The target is a putative Se/S carrier protein-like domain-containing protein from a Coriobacteriales bacterium.

Target sequence: MTNFYVLFESHTYGMALYRYCRDRNICVRISPTPRAASVCCGMSLLVSPEDIEAVRKCIEESGIAVLKVVELPQQINPKRDIYC

Starting nanobody, numbered sequentially along the chain: QVQLQESGGGLVQAGGSLRLSCAASGRTEILFITGWFRQAPGKEREFVATILKFRGRTYYTDSVKGRFTISRDNAKNTVYLQMNSLKPDDTAVYYCAADLGATTGLYRPSYYDYWGQGTQVTVSS

The predicted pose of the binder on its target:
């Protein structure tokens, strides 16, 4: 029960990848950067285990700069999963 | 978890060739970048090469461009470093490293979460 967070050096890179993935119908959600990740940009993309491979393909295809991808324990919130 | 195991190191004369292998086991599907670092005695670990998972985009440090080739065999979950035209300056312990998704800072060891134990490469004059 984990999720992935895609971390960025700037909000601009985060929004660019967000739009790229959403244009391709890939489920990504804008999320506050988790405290455990401790990076300078407060915005991250939250990605489920089922979708992370598609997001990685988008990262490689688009060339959009990504600082790090981290895997963290999922906070149990069933309603968050249905919003995609 | 992911485990990385290097092989293929050894002693070779200058001008010679070696191929290093990095076999990944465990949750290998979560890996996005896999690459090689090296550390000579008394020096810091330095970036050599890395390869991305899906389109095979590659990155090399300048001193190895044209001599080293990184490649991936997806069926074997193995990344290779073909080292040609070896020089004494290439002598080092070579480490395989892997990570979930960085694309900036690929040259920094701190951006890689998984590491092998290293394999010695020695290039004699």

All the structures and binding outcomes here are computer predictions, not measurements.

## Mutant 1: E29S

According to the prediction, E29S makes the binder no better or worse at holding the target. This CDR1 position only grazes target R56, as glutamate or as serine, so the negative charge appears to contribute little. The parent sequence keeps E29.

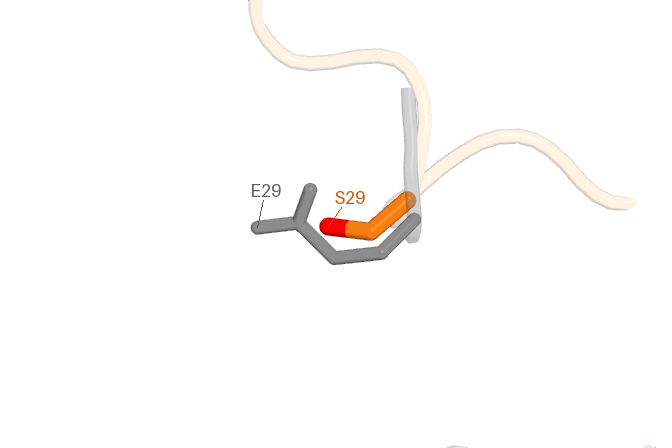
E29S, with the old side chain gray and the new one orange; target residues, blue in the close-ups, are too distant to appear here. The close-ups each come from a single predicted structure, whose polar contacts are dashed; the text follows the consensus of the predictions, so the two can differ.

## Mutant 2: T104I

On a quick pass, T104I in CDR3 seems binding-neutral in the model. Threonine rests against target A65 and hydrogen-bonds to the V66 backbone. Isoleucine keeps the main-chain pairing with V66 and spreads over target E9, A65, V66 and L67, but has no hydroxyl. The extra packing may just offset the lost bond, and the swap is not taken up.

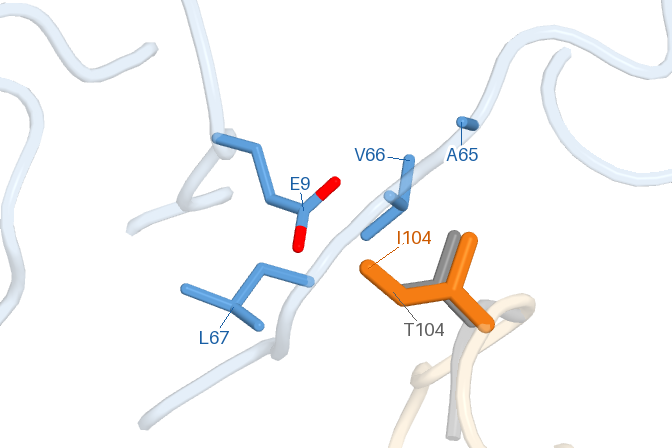
T104I beside target E9, A65, V66 and L67.

## Mutant 3: F54Y and R55L

The thing to know about F54Y with R55L is that the pair strengthens the predicted interaction. In CDR2, the ring at 54 stays against target R56 and K57 but leaves E53. Leucine gives up arginine's salt bridge to target E61 while still lying against E60 and E61.

Nearby, binder R57 now settles against target E60 and forms hydrogen bonds with it and the E61 backbone. A better-seated loop could explain the gain, though neither swap can claim it alone. Both enter the parent sequence.

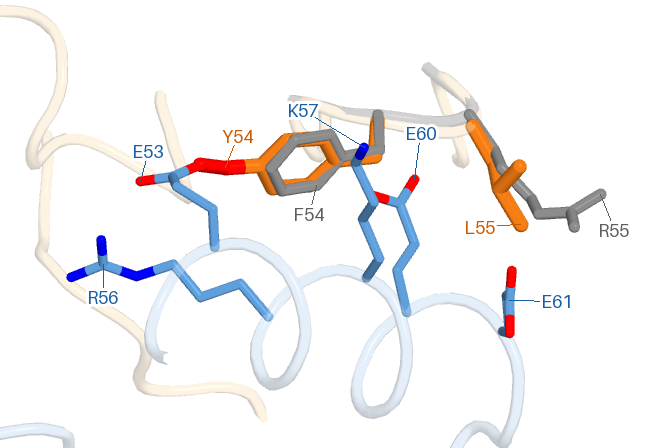
F54Y and R55L with target E53, R56, K57, E60 and E61.

## Mutant 4: I30Q and T103F

Against the target, I30Q with T103F makes for a worse predicted binder. Both keep their backbone hydrogen bonds and add contacts: Q30 in CDR1 reaches target F4, and F103 in CDR3 reaches target G63 and I64. However, binder L100 comes off target V69, and binder T104 off target E9. The new contacts may come at the expense of CDR3's overall fit, and both swaps are dropped.

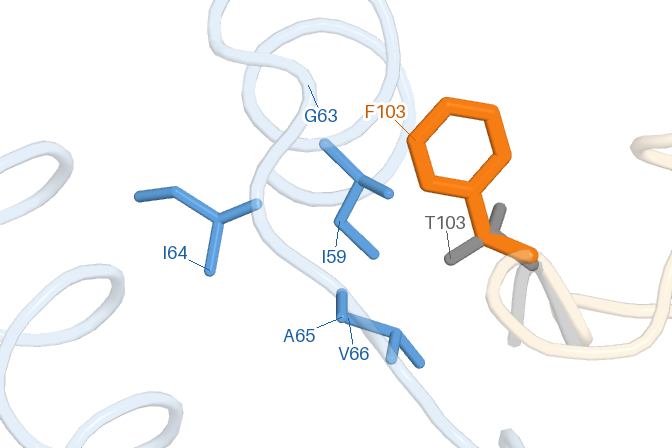
T103F with target I59 and G63 through V66.

## Mutant 5: A102S

A102S, placed in the parent sequence, leaves predicted binding where it was. The CDR3 alanine only skims target V66 through V69, whereas serine hydrogen-bonds to the L67 backbone. Meanwhile, binder T104 trades target E9 for A65. The added bond brings no evident net benefit, so the parent sequence is unchanged.

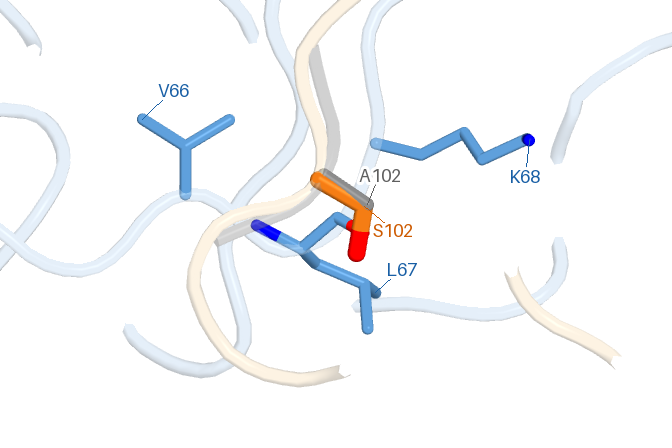
A102S next to target V66, L67 and K68.

## Mutant 6: Y54D

The prediction is that Y54D makes the binder worse at holding the target. Tyrosine lies along target R56 and K57. Aspartate still touches K57 and bonds to its backbone, but loses R56 and brings a negative charge close to target E60. Lost packing and repulsion probably outweigh the new hydrogen bonds, including those from binder G101 and T103 to target V69 and I64. Y54 stays.

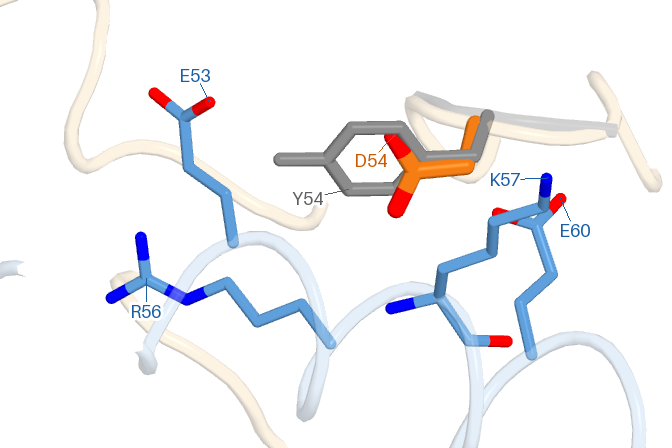
Y54D with target E53, R56, K57 and E60.

## Mutant 7: T104I

A second pass at T104I, now alongside Y54 and L55, suggests that it helps modelled binding. Isoleucine again trades the hydroxyl's bond for contact with target E9, A65, V66 and L67. These are the contacts it made in mutant 2, so they do not explain the different result. The threonine it replaces now leans on target E9 instead of A65, which hints that the background matters. I104 is carried forward.

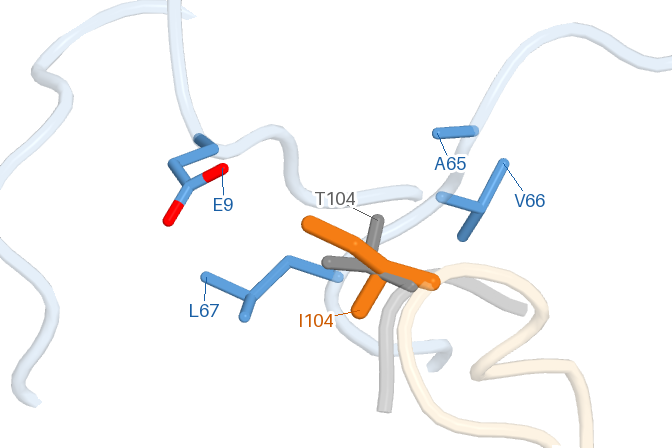
T104I among target E9, A65, V66 and L67.

## Mutant 8: Y54R and L55P

The main point about Y54R with L55P is that it greatly weakens the predicted interaction. In the parent sequence, both positions lie on the target helix and bond to its E60 through their backbones. The mutant cannot be placed reliably, so its contacts are unknown. Proline lacks an amide hydrogen, and arginine would sit near the target's positive R56 and K57; either could be responsible. Neither is kept.

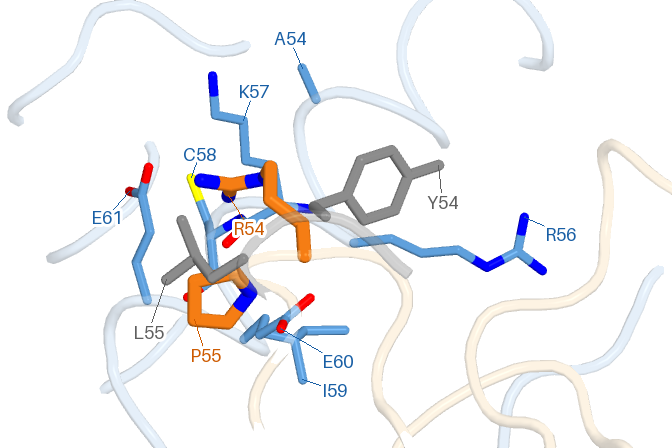
Y54R and L55P laid onto the earlier design's pose, near target A54 and R56 through E61.

## Mutant 9: Y54D and G101W

Y54D with G101W makes for a far worse binder in the model, which finds no dependable arrangement for the complex. Aspartate was already unfavorable alone. G101 in CDR3 just brushes target V66 and V69, and there may be no room for tryptophan, though this pair cannot separate the two effects. The parent sequence stands.

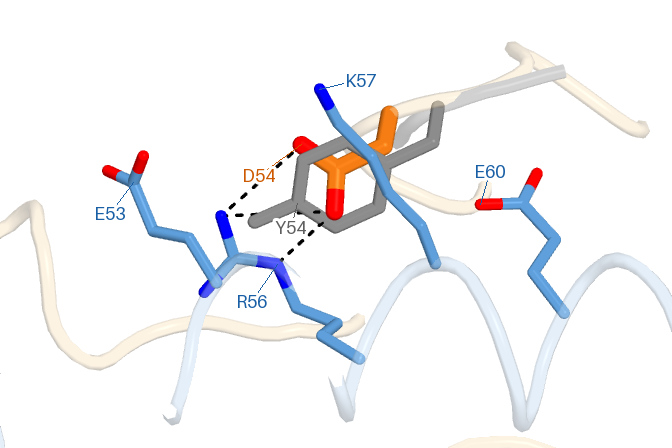
The Y54D swap near target E53, R56, K57 and E60.

## Mutant 10: Y54G and L55N

Placed in the parent sequence, Y54G and L55N shift predicted binding sharply for the worse. Both backbones still bond to target E60, but glycine gives up the ring's packing against target E53, R56 and K57, and asparagine loses E61. Binder G56 and R57 also lose their backbone bonds to E60, and binder F32 leaves target I59. The larger side chains seem to hold their neighbors in place, and they stay.

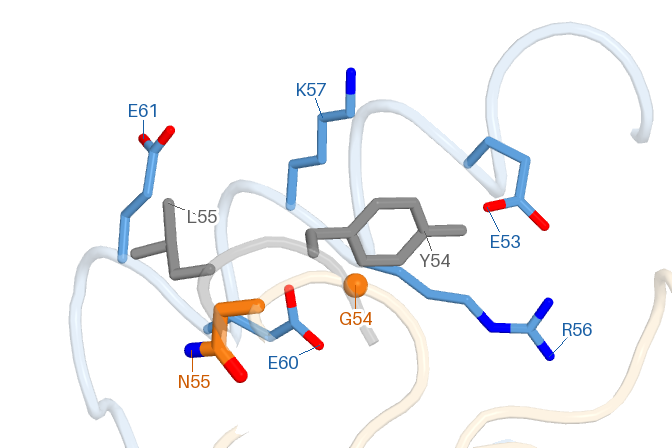
Y54G and L55N with target E53, R56, K57, E60 and E61.

## Mutant 11: R27H

According to the prediction, R27H loosens the binder's hold on the target. The CDR1 arginine forms a salt bridge with target E71, while histidine finds no lasting contact. Shorter and mostly uncharged, it probably has neither the reach nor the charge for that glutamate. R27 is retained.

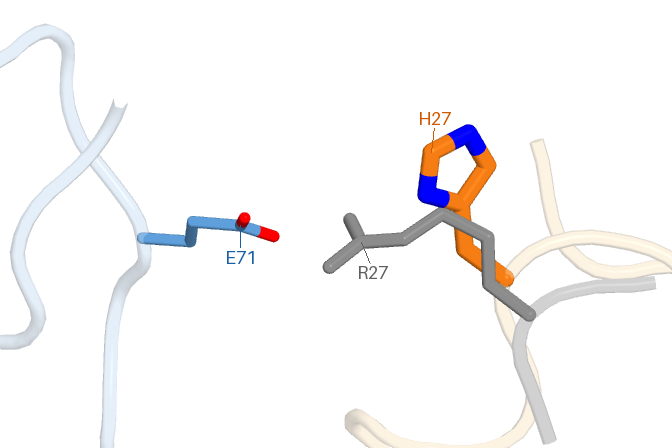
R27H and target E71.

## Mutant 12: G101I

The quick reading of G101I is that it hurts predicted binding badly. Glycine has only glancing contact with target V66 and V69, yet with isoleucine the model cannot settle on a pose. A branched side chain may crowd the target strand, or the loop may need glycine's backbone freedom. A residue with little contact can still be hard to replace, and G101 stays.

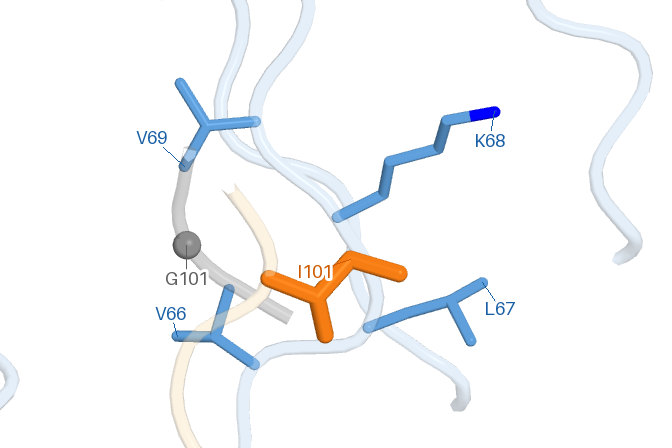
G101I alongside target V66 through V69.

## Mutant 13: I33A

What matters about I33A is that it strengthens the computed interaction. Neither residue at this CDR1 position makes sustained contact with the target, so direct contacts cannot explain it. Binder T103 does gain a hydrogen bond to the backbone of target I64, and perhaps the smaller side chain lets CDR3 settle differently. A33 joins the parent sequence.

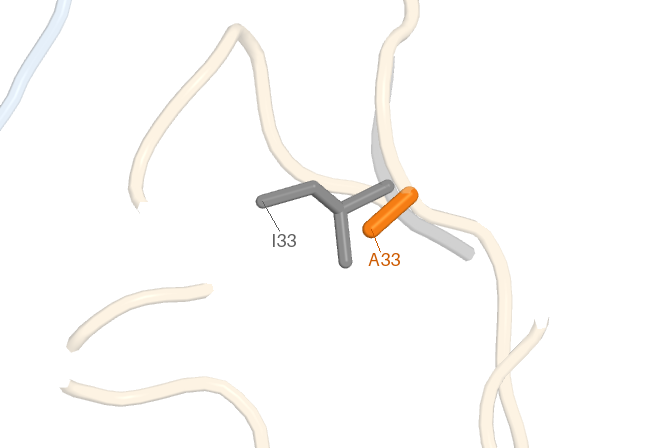
I33A, with no target residue near enough to draw.

## Mutant 14: K53R and I104T

Against the target, K53R with I104T is expected to give a worse binder. In CDR2, arginine replaces lysine's salt bridge to target E53 with a backbone bond to target E60. Threonine regains its side-chain bond to target V66 but packs only against A65, and binder L100 picks up target V69. The lost bridge, the reduced packing at 104 or both could account for the decline. K53 and I104 remain.

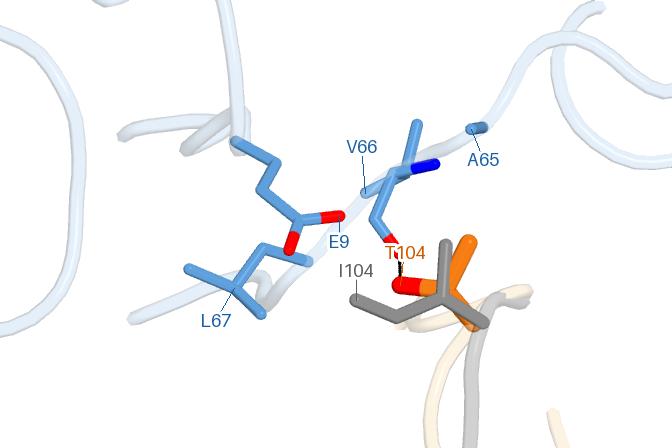
I104T with target E9, A65, V66 and L67.

## Mutant 15: L55E and G101A

L55E and G101A, put into the parent sequence, shift modelled binding very unfavorably. Glutamate keeps leucine's contacts but sets a negative charge beside target E61. Alanine gains packing and a main-chain bond with target V69, which binder L100 now touches too. Repulsion is the most visible problem, although losing the glycine may carry a cost the contacts do not show. Both swaps are discarded.

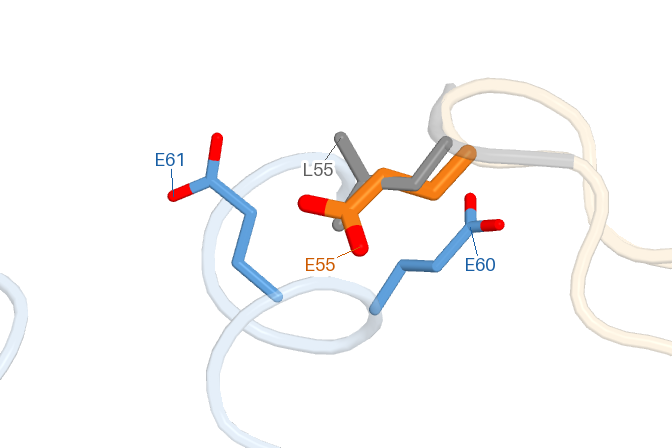
L55E next to target E60 and E61.

## Mutant 16: A102S and T103M

By the prediction, A102S with T103M makes the binder better at holding the target. Serine again bonds to the backbone of target L67. Methionine gives up threonine's side-chain bonds to target I64 and V66, keeps the main-chain pairing with V66, and lies across target I59, G63, I64 and A65.

Its flexible chain may suit this largely nonpolar patch. Serine alone was neutral, but in an earlier background, so the credit belongs to the pair. Both are carried forward.

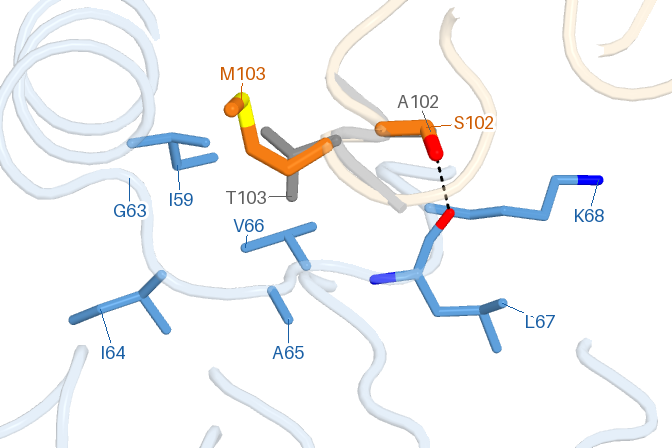
T103M and A102S with target I59 and G63 through K68.

## Mutant 17: G56P

The thing to know about G56P is that it severely weakens the predicted interaction. The CDR2 glycine bonds to target E60 through its backbone, while proline makes no stable contact. Binder Y54 gains contact with E60, but binder R57 loses its packing and backbone bond there, and the bridge from binder K53 to target E53 breaks. Proline's missing amide hydrogen and rigid ring probably disrupt the loop, and G56 stays.

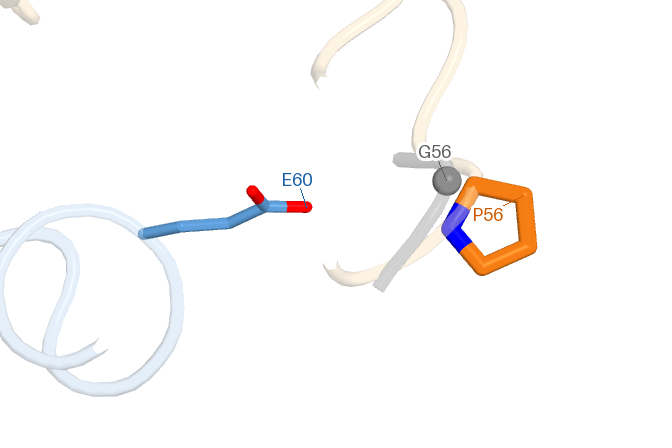
G56P beside target E60.

## Mutant 18: Y54F

Against the target, Y54F makes for an essentially unchanged binder in the model. Phenylalanine preserves the packing against target E53, R56 and K57 and the backbone bond to E60. Tyrosine's hydrogen bond to target E53 disappears, as does the salt bridge from binder K53, with no clear penalty. The ring thus seems to matter more than its hydroxyl. The parent sequence keeps Y54.

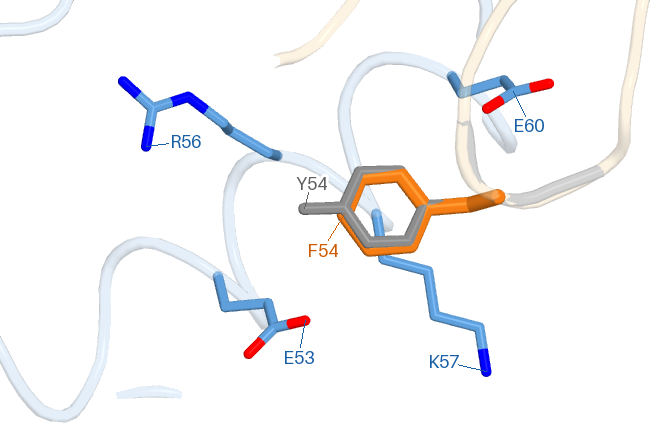
Y54F with target E53, R56, K57 and E60.

## What the target wants

The best design overall is mutant 16, which carries I33A, F54Y, R55L, A102S, T103M and T104I. It is predicted to bind far better than the starting nanobody, with a confidently modelled interface.

Final sequence: QVQLQESGGGLVQAGGSLRLSCAASGRTEILFATGWFRQAPGKEREFVATILKYLGRTYYTDSVKGRFTISRDNAKNTVYLQMNSLKPDDTAVYYCAADLGSMIGLYRPSYYDYWGQGTQVTVSS

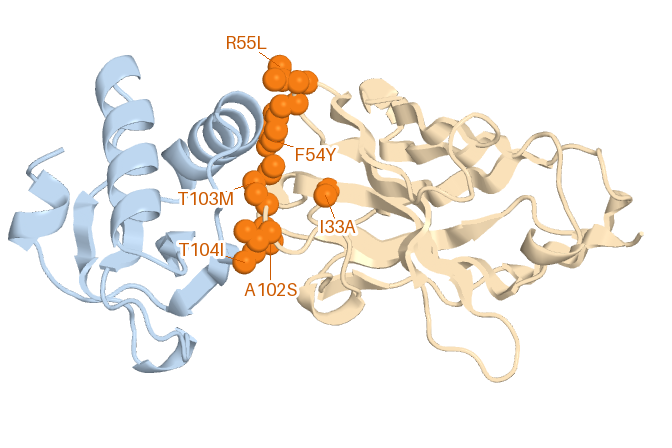
The final complex, with the target pale blue, the binder pale orange and side chains that differ from the start as orange spheres.

Along the target helix, the predictions favor a CDR2 whose backbone, from binder positions 54 to 57, hydrogen-bonds to target E60. That goes with an aromatic ring at 54, either tyrosine or phenylalanine, plus leucine at 55 and glycine at 56. Mutants that bring in a negative charge or a proline here, or remove the ring, all fare worse.

In CDR3, the predictions favor main-chain pairing with target V66, supported by nonpolar side chains: methionine at binder 103, together with serine at 102, and isoleucine at 104. Binder position 101 is best left as glycine, since every mutant that replaces it does far worse, although only isoleucine is tested alone.

In CDR1, they favor arginine at 27 to reach target E71 and a small alanine at 33, whose benefit seems indirect. Binder F32 and L52 sit against the target helix, and L100 and Y111 also make contact, but none is varied, so their preferences are unknown. Extra contacts alone do not ensure better predicted binding, and a swap that is neutral in one background can be worth trying again in another.